The target is a YbjN domain-containing protein from Actinomycetes.

Target sequence: MTAPIDAAERNRLDVVIDDTLKDLCLAYDHVDTGSFLVTLEGEHKLRTMTWLVVQDHTLLVEAFFMRAPAENAAGTYGFLLGRNAKTYGVHFSIDRVGDIFLTGQVPLLAVTAEEIDRILGCVGSYADENFDPAIALGFASAIEREKAWRAKLAADAGSATKPG

Starting minibinder sequence: DEELDELLKQLDEAAEAGDYEKAEKLAKKIVKVVRNSAKAYRYLQDTFFSGPGAVANLILQRYL

In silico complex, binder last:
């Protein structure tokens, strides 16, 4: 087992990551040395907020994907667990309360501009591609309530003009 | 933090009332707050997602 990263190497990796995010033209907040909050934009999941955090031996990649399902947790988690068979560098995971993340750890020796680009591309793609199916499983009743409300709003607007 | 807490409360209230347009507008305001502050986003992760109902969560998580 190798020694934990020292301050000089943390600073070097901080520059590598910062330069990479700039070169990729990504929106991000450089929170602290070795800590970055990256905004990945998608078509279906409009934003995926992704942490990149330099730790003792690895770069932690952690992106919030979806709230714990309101219903059908077994179906929702089973779907995402099945997707893990094909993911690169990150996987769907849950925290103590069942909230769903895309999580990965990159060995520090493998942290390069190319690997950062690849992993962030994967996070963005996996989040965007799987969001609608997962939401449809875990929030089906909320979706139906929202649909009914939108239909009622449209019907009311056809009968009388409403503000907003 | 106080601004974010108030916005989250208003979002949950709007979703409970079925006021979809107000809820969506509030969700977009929350996004603006957390987009400009990793501290605010961390706070949201630690506190919001334990409280509001499913419709508020559905609406907000489209943007986050």
């Amino acid at each position: 087992m190798t020694a934990p990263i020292d301050a000089a190497e943390r600073n070097r990796l901080d520059v590598v990551i910062d330069d990479t995010l700039k070169d990729l033209c990504l929106a991000y907040d450089h929170v602290d040395t070795g800590s970055f909050l990256v905004t990945l934009e998608g078509e279906h999941k409009l934003r995926t907020m992704t942490w990149l955090v330099v730790q003792d031996h690895t770069l932690l990649v952690e992106a919030f994907f979806m709230r714990a399902p309101a219903e059908n947790a077994a179906g929702t988690y089973g779907f995402l667990l099945g997707r893990n068979a094909k993911t690169y560098g990150v996987h769907f995971s849950i925290d103590r309360v069942g909230d769903i993340f895309l999580t990965g750890q990159v060995p520090l020796l493998a942290v390069t501009a190319e690997e950062i680009d690849r992993i962030l591309g994967c996070v963005g793609s996996y989040a965007d591609e799987n969001f609608d199916p997962a939401i449809a499983l875990g929030f089906a009743s909320a979706i139906e309530r929202e649909k009914a409300w939108r239909a009622k709003l449209a019907a009311d607007a056809g009968s009388a003009t409403k503000p907003g | 933090d106080e601004e974010l807490d108030e916005l989250l409360k208003q979002l949950d209230e709007a979703a409970e009332a079925g006021d979809y347009e107000k809820a969506e507008k509030l969700a977009k305001k929350i996004v603006k707050v957390v987009r400009n502050s990793a501290k605010a986003y961390r706070y949201l992760q630690d506190t919001f997602f334990s409280g509001p109902g499913a419709v508020a969560n559905l609406i907000l998580q489209r943007y986050l």

Every structure here is computed, and every statement about binding is inferred from those structures rather than measured.

In round 1, what does F49S/V55N do to the starting design?

Result: The variant is a far better predicted binder and becomes the baseline. In binder helix 3, F49 lies against target F64 and R67, whereas the small serine only grazes R67, V97 and D99. In helix 4, N55 keeps valine's contact with target R145 but drops A142. Binder Y20 switches its hydrogen bond from target R150 to R145, which also engages the backbone of binder A15 and E16. This new anchorage may explain the gain, though neither mutation can be credited alone.

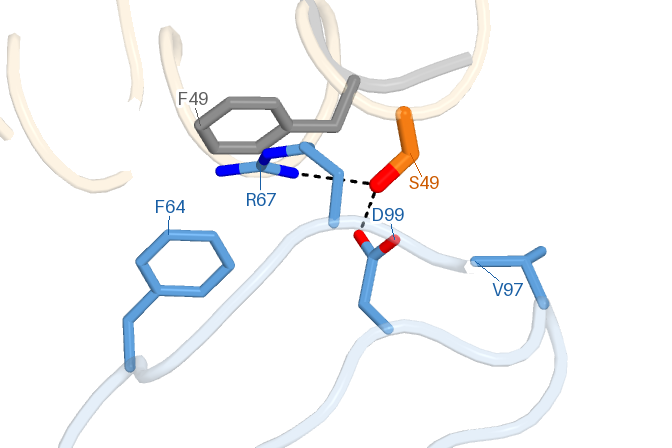
F49S beside target F64, R67, V97 and D99, with the old side chain gray, the new one orange and target residues blue. In every panel, a dashed line is a polar contact in that particular model; only those that persist from model to model count as bonds in the text.

How does helix 4 take the two aromatic rings of A54W/R62Y in round 2?

Result: Predicted binding is far worse, and the baseline stays. Binder A54 rests on target F139, while R62 forms a backbone hydrogen bond with target L46 and a salt bridge with E146. Tyrosine cannot make that bridge, and tryptophan may crowd F139, but the variant has no reliable pose in which to check either idea.

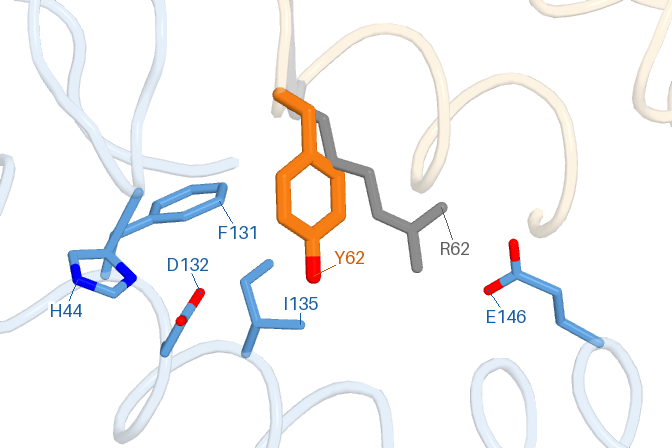
R62Y with target H44, F131, D132, I135 and E146.

What about G18L/Y20E in round 3, in the first loop and at the start of helix 2?

Result: This is a much poorer predicted binder. Leucine trades the backbone hydrogen bond from binder G18 to target W149 for packing on W149 and L153. Glutamate pairs with target R150, giving up tyrosine's hold on R145, E146 and W149. Binder A15 and E16 also release R145, so the new salt bridge apparently cannot repay what is lost.

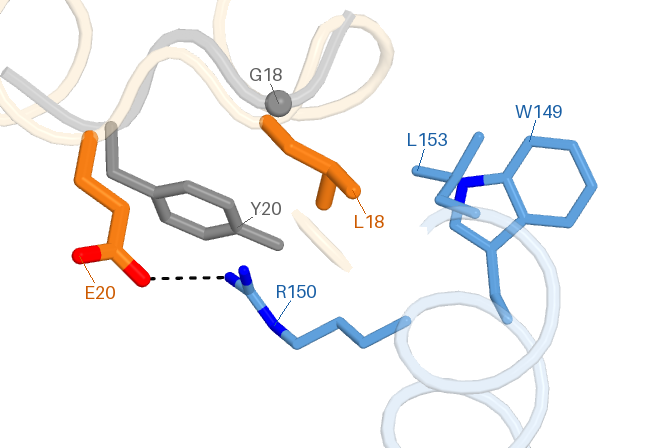
Y20E and G18L near target W149, R150 and L153, with the old binder laid onto the new pose.

Round 4 shrinks two side chains in helix 3: where does Y41S/F48A leave the design?

Result: It is predicted to bind far worse. Binder Y41 covers the greasy strand residues L37 and M49 of the target, which serine hardly reaches. Alanine at 48 still meets target R67, though it has much less surface to offer than phenylalanine. Reduced hydrophobic burial is the likely cost.

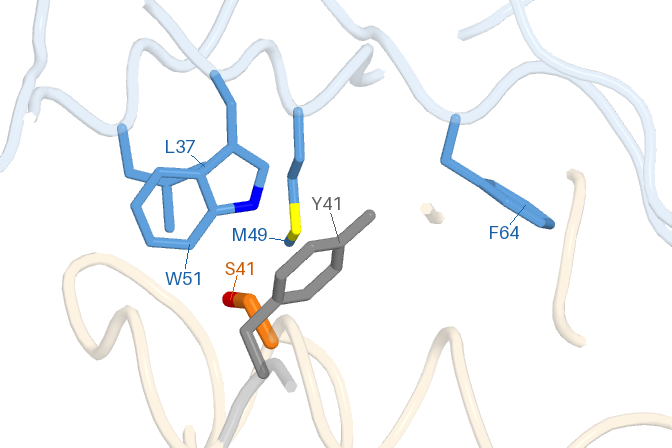
Y41S with target L37, M49, W51 and F64.

What follows from Y20F/S49D/Q61V, spread over three helices, in round 5?

Result: The design is a far poorer predicted binder, with no dependable placement on the target. Phenylalanine lacks the hydroxyl that binder Y20 offers target R145, and aspartate would put a negative charge near target D99. Valine cannot copy binder Q61, whose amide reaches the backbone of target R67 while the side chain packs on F131 and F139. Any of these could be responsible.

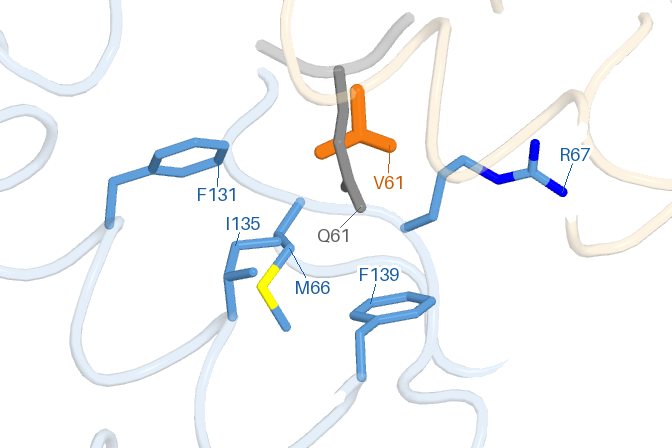
Q61V with target M66, R67, F131, I135 and F139.

Round 6 alters helices 1 and 4: how does E16R/Y63I fare?

Result: The prediction is for far worse binding. Binder E16 bonds to target R145 through its backbone, but arginine here makes no lasting contact, perhaps because like charges repel. Binder A15, G18 and Y20 lose their hydrogen bonds too. Isoleucine at 63 gains a backbone bond to target R47 but abandons tyrosine's packing on L46.

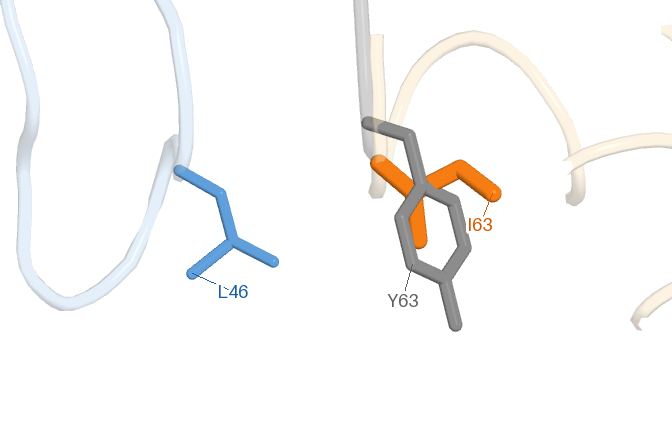
Y63I beside target L46.

And if round 7 places the hydrophobic pair E16W/G18M where helix 1 ends?

Result: This variant is also predicted to bind far worse. Tryptophan finds no stable partner, and methionine leans on target R145 in place of glycine's backbone bond to W149. Binder N55 gains a hydrogen bond to R145, but A15, position 16 and Y20 lose theirs. The turn probably depends on its backbone shape, and glycine allows angles that other residues resist.

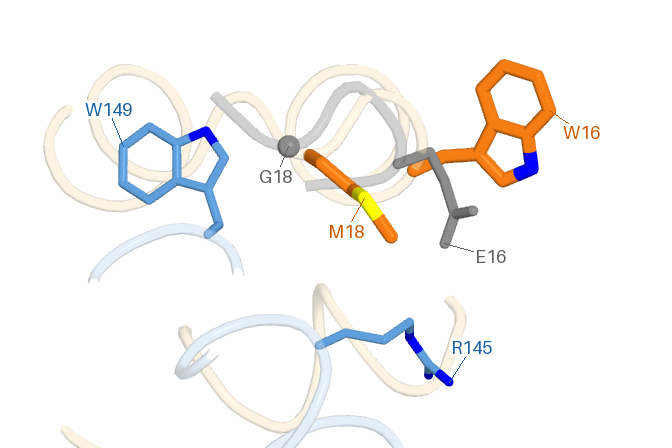
G18M and E16W with target R145 and W149.

What does round 8 bring with Y20W/F48Q, in helices 2 and 3?

Result: Here the design is a poorer predicted binder. Tryptophan packs on target R145, E146 and W149 without tyrosine's hydrogen bond, and binder A15 and E16 again let go of R145. Glutamine at 48 stays against target R67 and adds a hydrogen bond, which is seemingly too little to compensate.

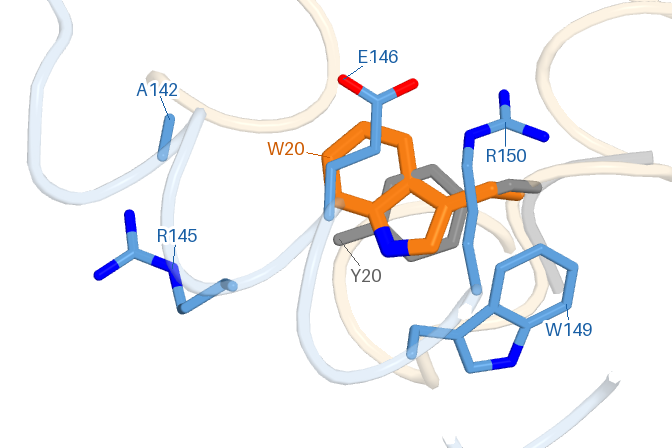
Y20W among target A142, R145, E146, W149 and R150.

How do two helix 4 mutations, N57H/Y63L, compare with the baseline in round 9?

Result: Together they are predicted to bind much worse. Histidine touches target R67 and F139 just as asparagine does. Leucine at 63 behaves like the earlier isoleucine, exchanging packing on target L46 for a backbone bond to R47. Binder A15, E16 and Y20 all lose target R145, which suggests that the mutations shift the way the binder sits.

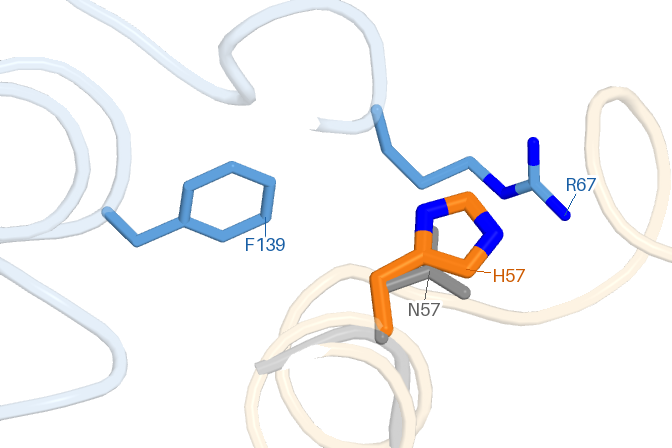
N57H with target R67 and F139.

In round 10, what comes of A15L/R62W in helices 1 and 4?

Result: A far poorer predicted binder emerges, with no trustworthy pose. Binder A15 uses its backbone to reach target R145, and leucine may be too bulky there. Tryptophan removes the charge that pairs binder R62 with target E146. The resemblance to round 2 casts suspicion on position 62 without proving the case.

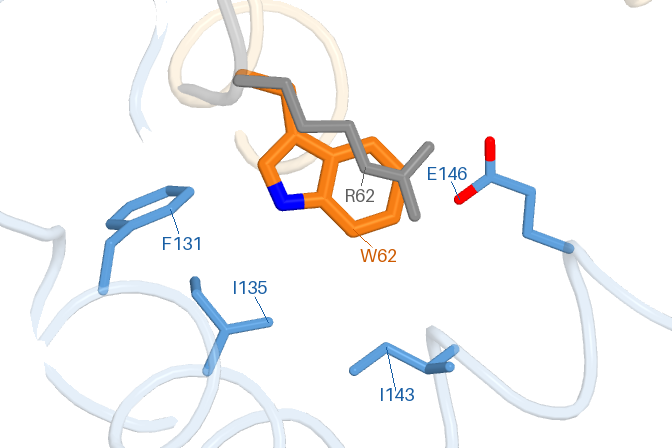
R62W with target F131, I135, I143 and E146.

Round 11 changes helices 2, 3 and 4: what is the effect of R35T/Q45R/A54P?

Result: The variant is predicted to bind better and is the new baseline. Threonine removes a positive binder charge from beside target R47, plausibly easing repulsion. Arginine at binder position 45 packs on target F64, as glutamine does. Proline keeps alanine's contact with target F139 and adds A70, and its rigid ring is often well suited to the start of a helix. Their separate contributions are unknown.

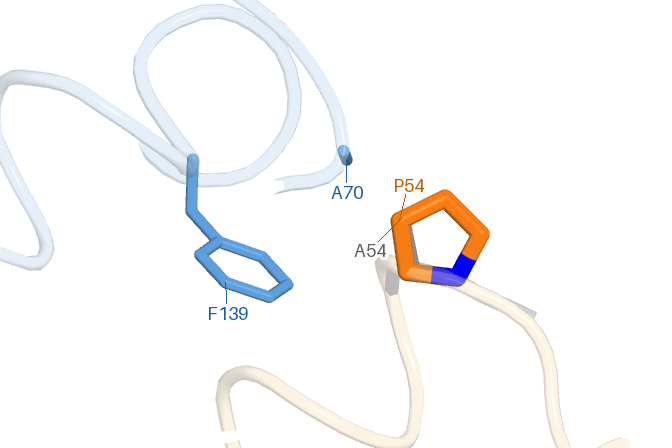
A54P with target A70 and F139.

What happens in round 12 when V31A/N57A trims helices 2 and 4?

Result: The trimmed design is a better predicted binder and takes over as the baseline. Binder A31 still meets target R47, and A57 still meets R67 and F139. Small, helix-favoring alanines may let the surfaces settle together: binder R45 now reaches target F101, and P52 makes a backbone hydrogen bond to R67. Binder P54 leaves target A70, and R62 gives up E146, pairing with D132 in this design.

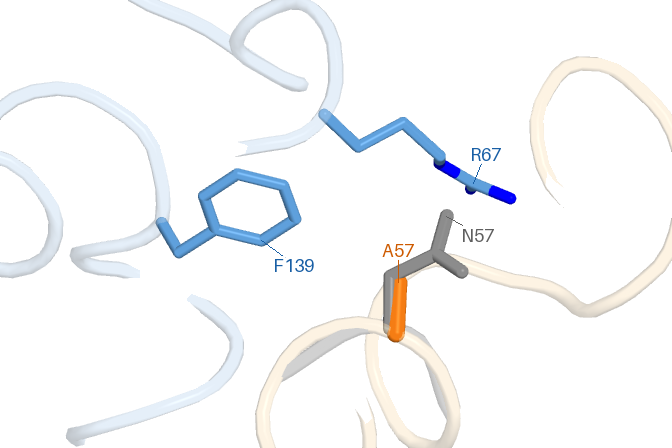
N57A with target R67 and F139.

How does L11F/Y63F, with phenylalanine in helices 1 and 4, perform in round 13?

Result: It is predicted to bind worse. Binder position 11 makes no persistent target contact with either side chain, and F63 retains tyrosine's packing on target L46. Elsewhere, binder Y41 slips off target W51 and R45 off F101. The contacts at the mutated sites do not explain the decline.

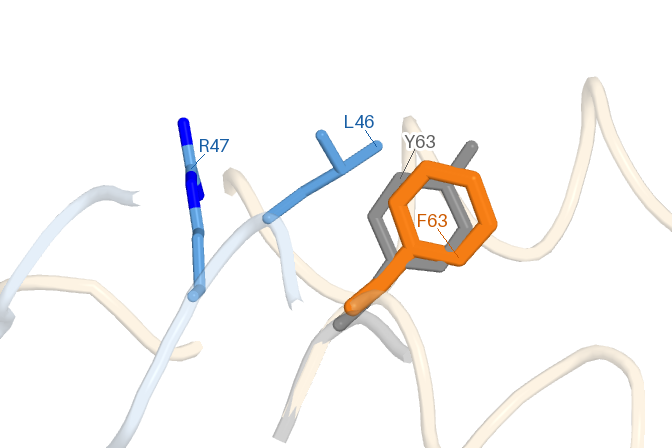
Y63F near target L46 and R47.

What if round 14 combines that helix 4 mutation with another, as A57I/Y63F?

Result: This too is a poorer predicted binder. Both positions keep their target partners, R67 and F139 for isoleucine and L46 for phenylalanine. Yet binder P52 loses its bond to target R67, L58 leaves I135, and Y41 leaves W51. The branched isoleucine may wedge the surfaces apart, although Y63F could equally be the cause.

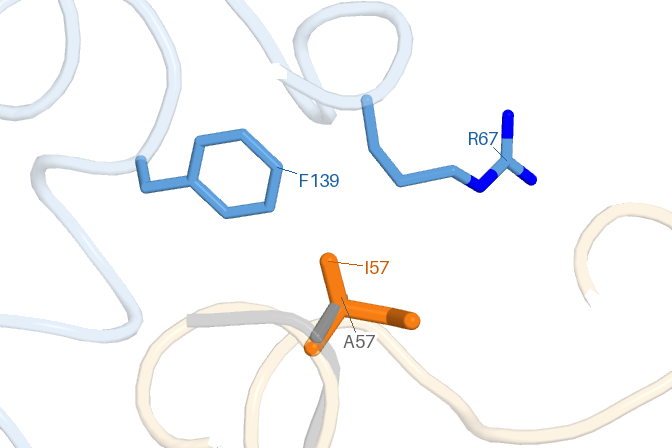
A57I with target R67 and F139.

In round 15, how does L11F/G51Y/Y63F do, with its added change in the loop before helix 4?

Result: Predicted binding is worse than for the baseline. Binder G51 only brushes target R67, and neither Y51 nor F11 holds a contact. F63 stays on target L46, while binder S49 loses its hydrogen bond to target D99 and F48 leaves F64. Y63F is common to this round and the previous two, hinting that the hydroxyl matters, though no contact shows why.

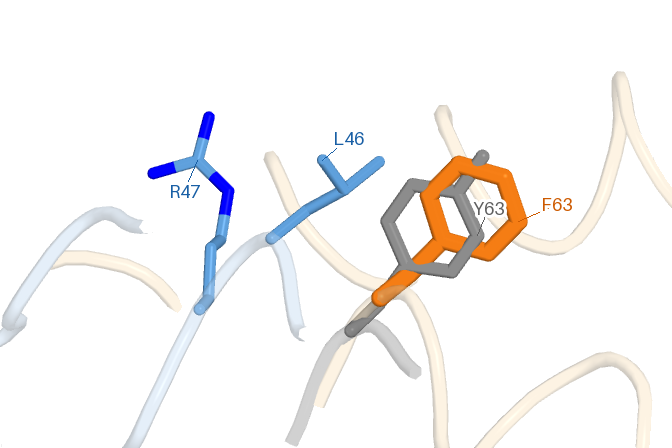
Y63F alongside target L46 and R47.

Round 16 changes helix 1 and the binder's C-terminal end: what does A15Y/R62L/L64E give?

Result: It gives a far poorer predicted binder that cannot be placed with confidence. In the baseline, binder R62 bonds to the backbone of target H44 and pairs with D132, neither of which a leucine side chain can do. Glutamate replaces the greasy binder L64 that rests on target F64. Backbone pairing of this tail with target L46, R47 and M49 may suffer too, as may the bond from binder position 15 to target R145.

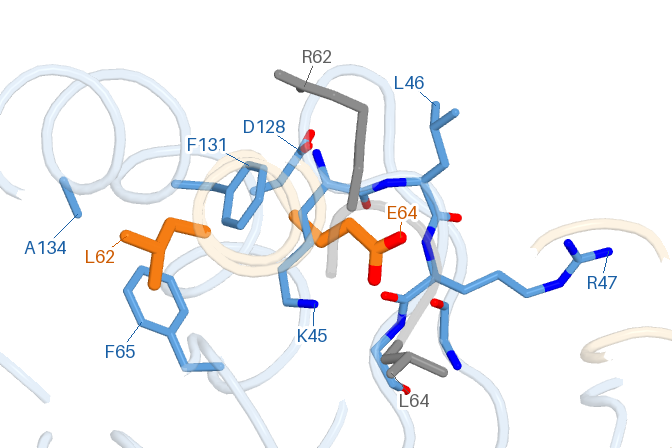
R62L and L64E near target K45, L46, R47, T48 and F131, with the variant laid onto the earlier design's pose.

How do the charge changes of S37R/P54E/R62E play out in round 17?

Result: The variant is predicted to bind far worse, and its pose is unresolved. Binder S37, in the loop before helix 3, has only a light touch on target D29 and L37. Glutamate at 54 would set a charge against hydrophobic target F139, and at 62 it would face the like charge of target D132. Both are plausible penalties.

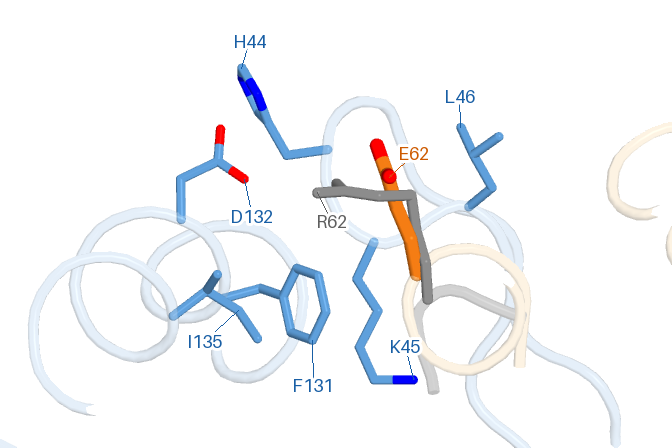
R62E with target H44, K45, L46, F131, D132 and I135.

What does E6K/G51Y, in helix 1 and the loop before helix 4, do in round 18?

Result: It is predicted to bind about as well as the baseline, which is retained. Binder position 6 stays clear of the target, and Y51 skims target R67 much as glycine does. Binder A57 loses its packing on target R67 and F139 at little apparent cost. Both mutated sites seem peripheral.

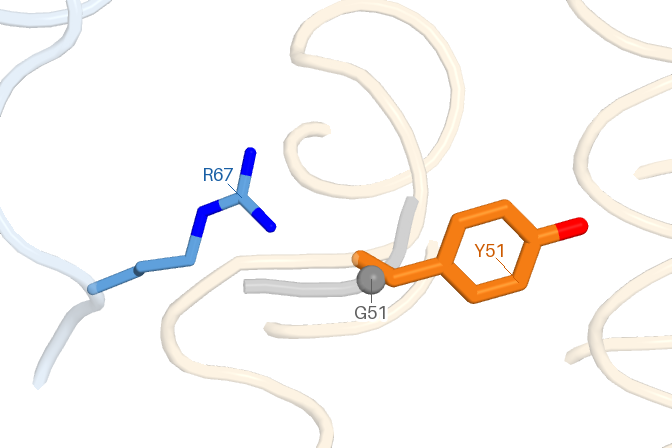
G51Y beside target R67.

The best design is the one from round 12, carrying V31A/R35T/Q45R/F49S/A54P/V55N/N57A. It has a confidently modelled interface and is a far better predicted binder than the start.

Final sequence: DEELDELLKQLDEAAEAGDYEKAEKLAKKIAKVVTNSAKAYRYLRDTFSSGPGPNAALILQRYL

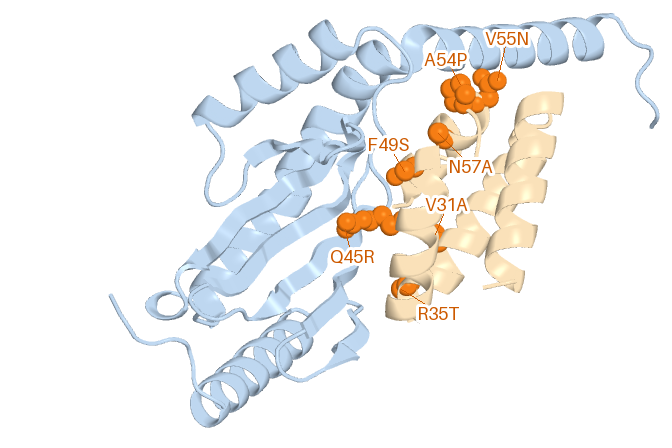
The whole final complex, with the target pale blue, the binder pale orange and side chains that differ from the start as orange spheres.

What, then, does this target want? Because the mutations come in groups, the lessons for single positions are inferences. The predictions favor an intact turn at binder A15, E16 and G18, whose backbone meets target R145 and W149, with tyrosine at 20 supplying both a ring and a hydroxyl. In helix 3 they favor aromatic Y41 over target L37, M49 and W51, F48 against F64 and R67, and a small polar S49 near D99.

In helix 4, the preference is for compact residues at 54 and 57 against target F139, with hydrophobic L58 and the amide of Q61 alongside. At the tail, it is for arginine at 62 near an acidic target residue, tyrosine at 63 on target L46, and leucine at 64 on target F64, with the backbone free to pair with the target.

The predictions argue against bulk in the first turn, against stripping the rings from helix 3, and probably against positive charge near target R47. Above all, they favor leaving binder R62 and Y63 in place, since every variant that replaces either is predicted to bind worse.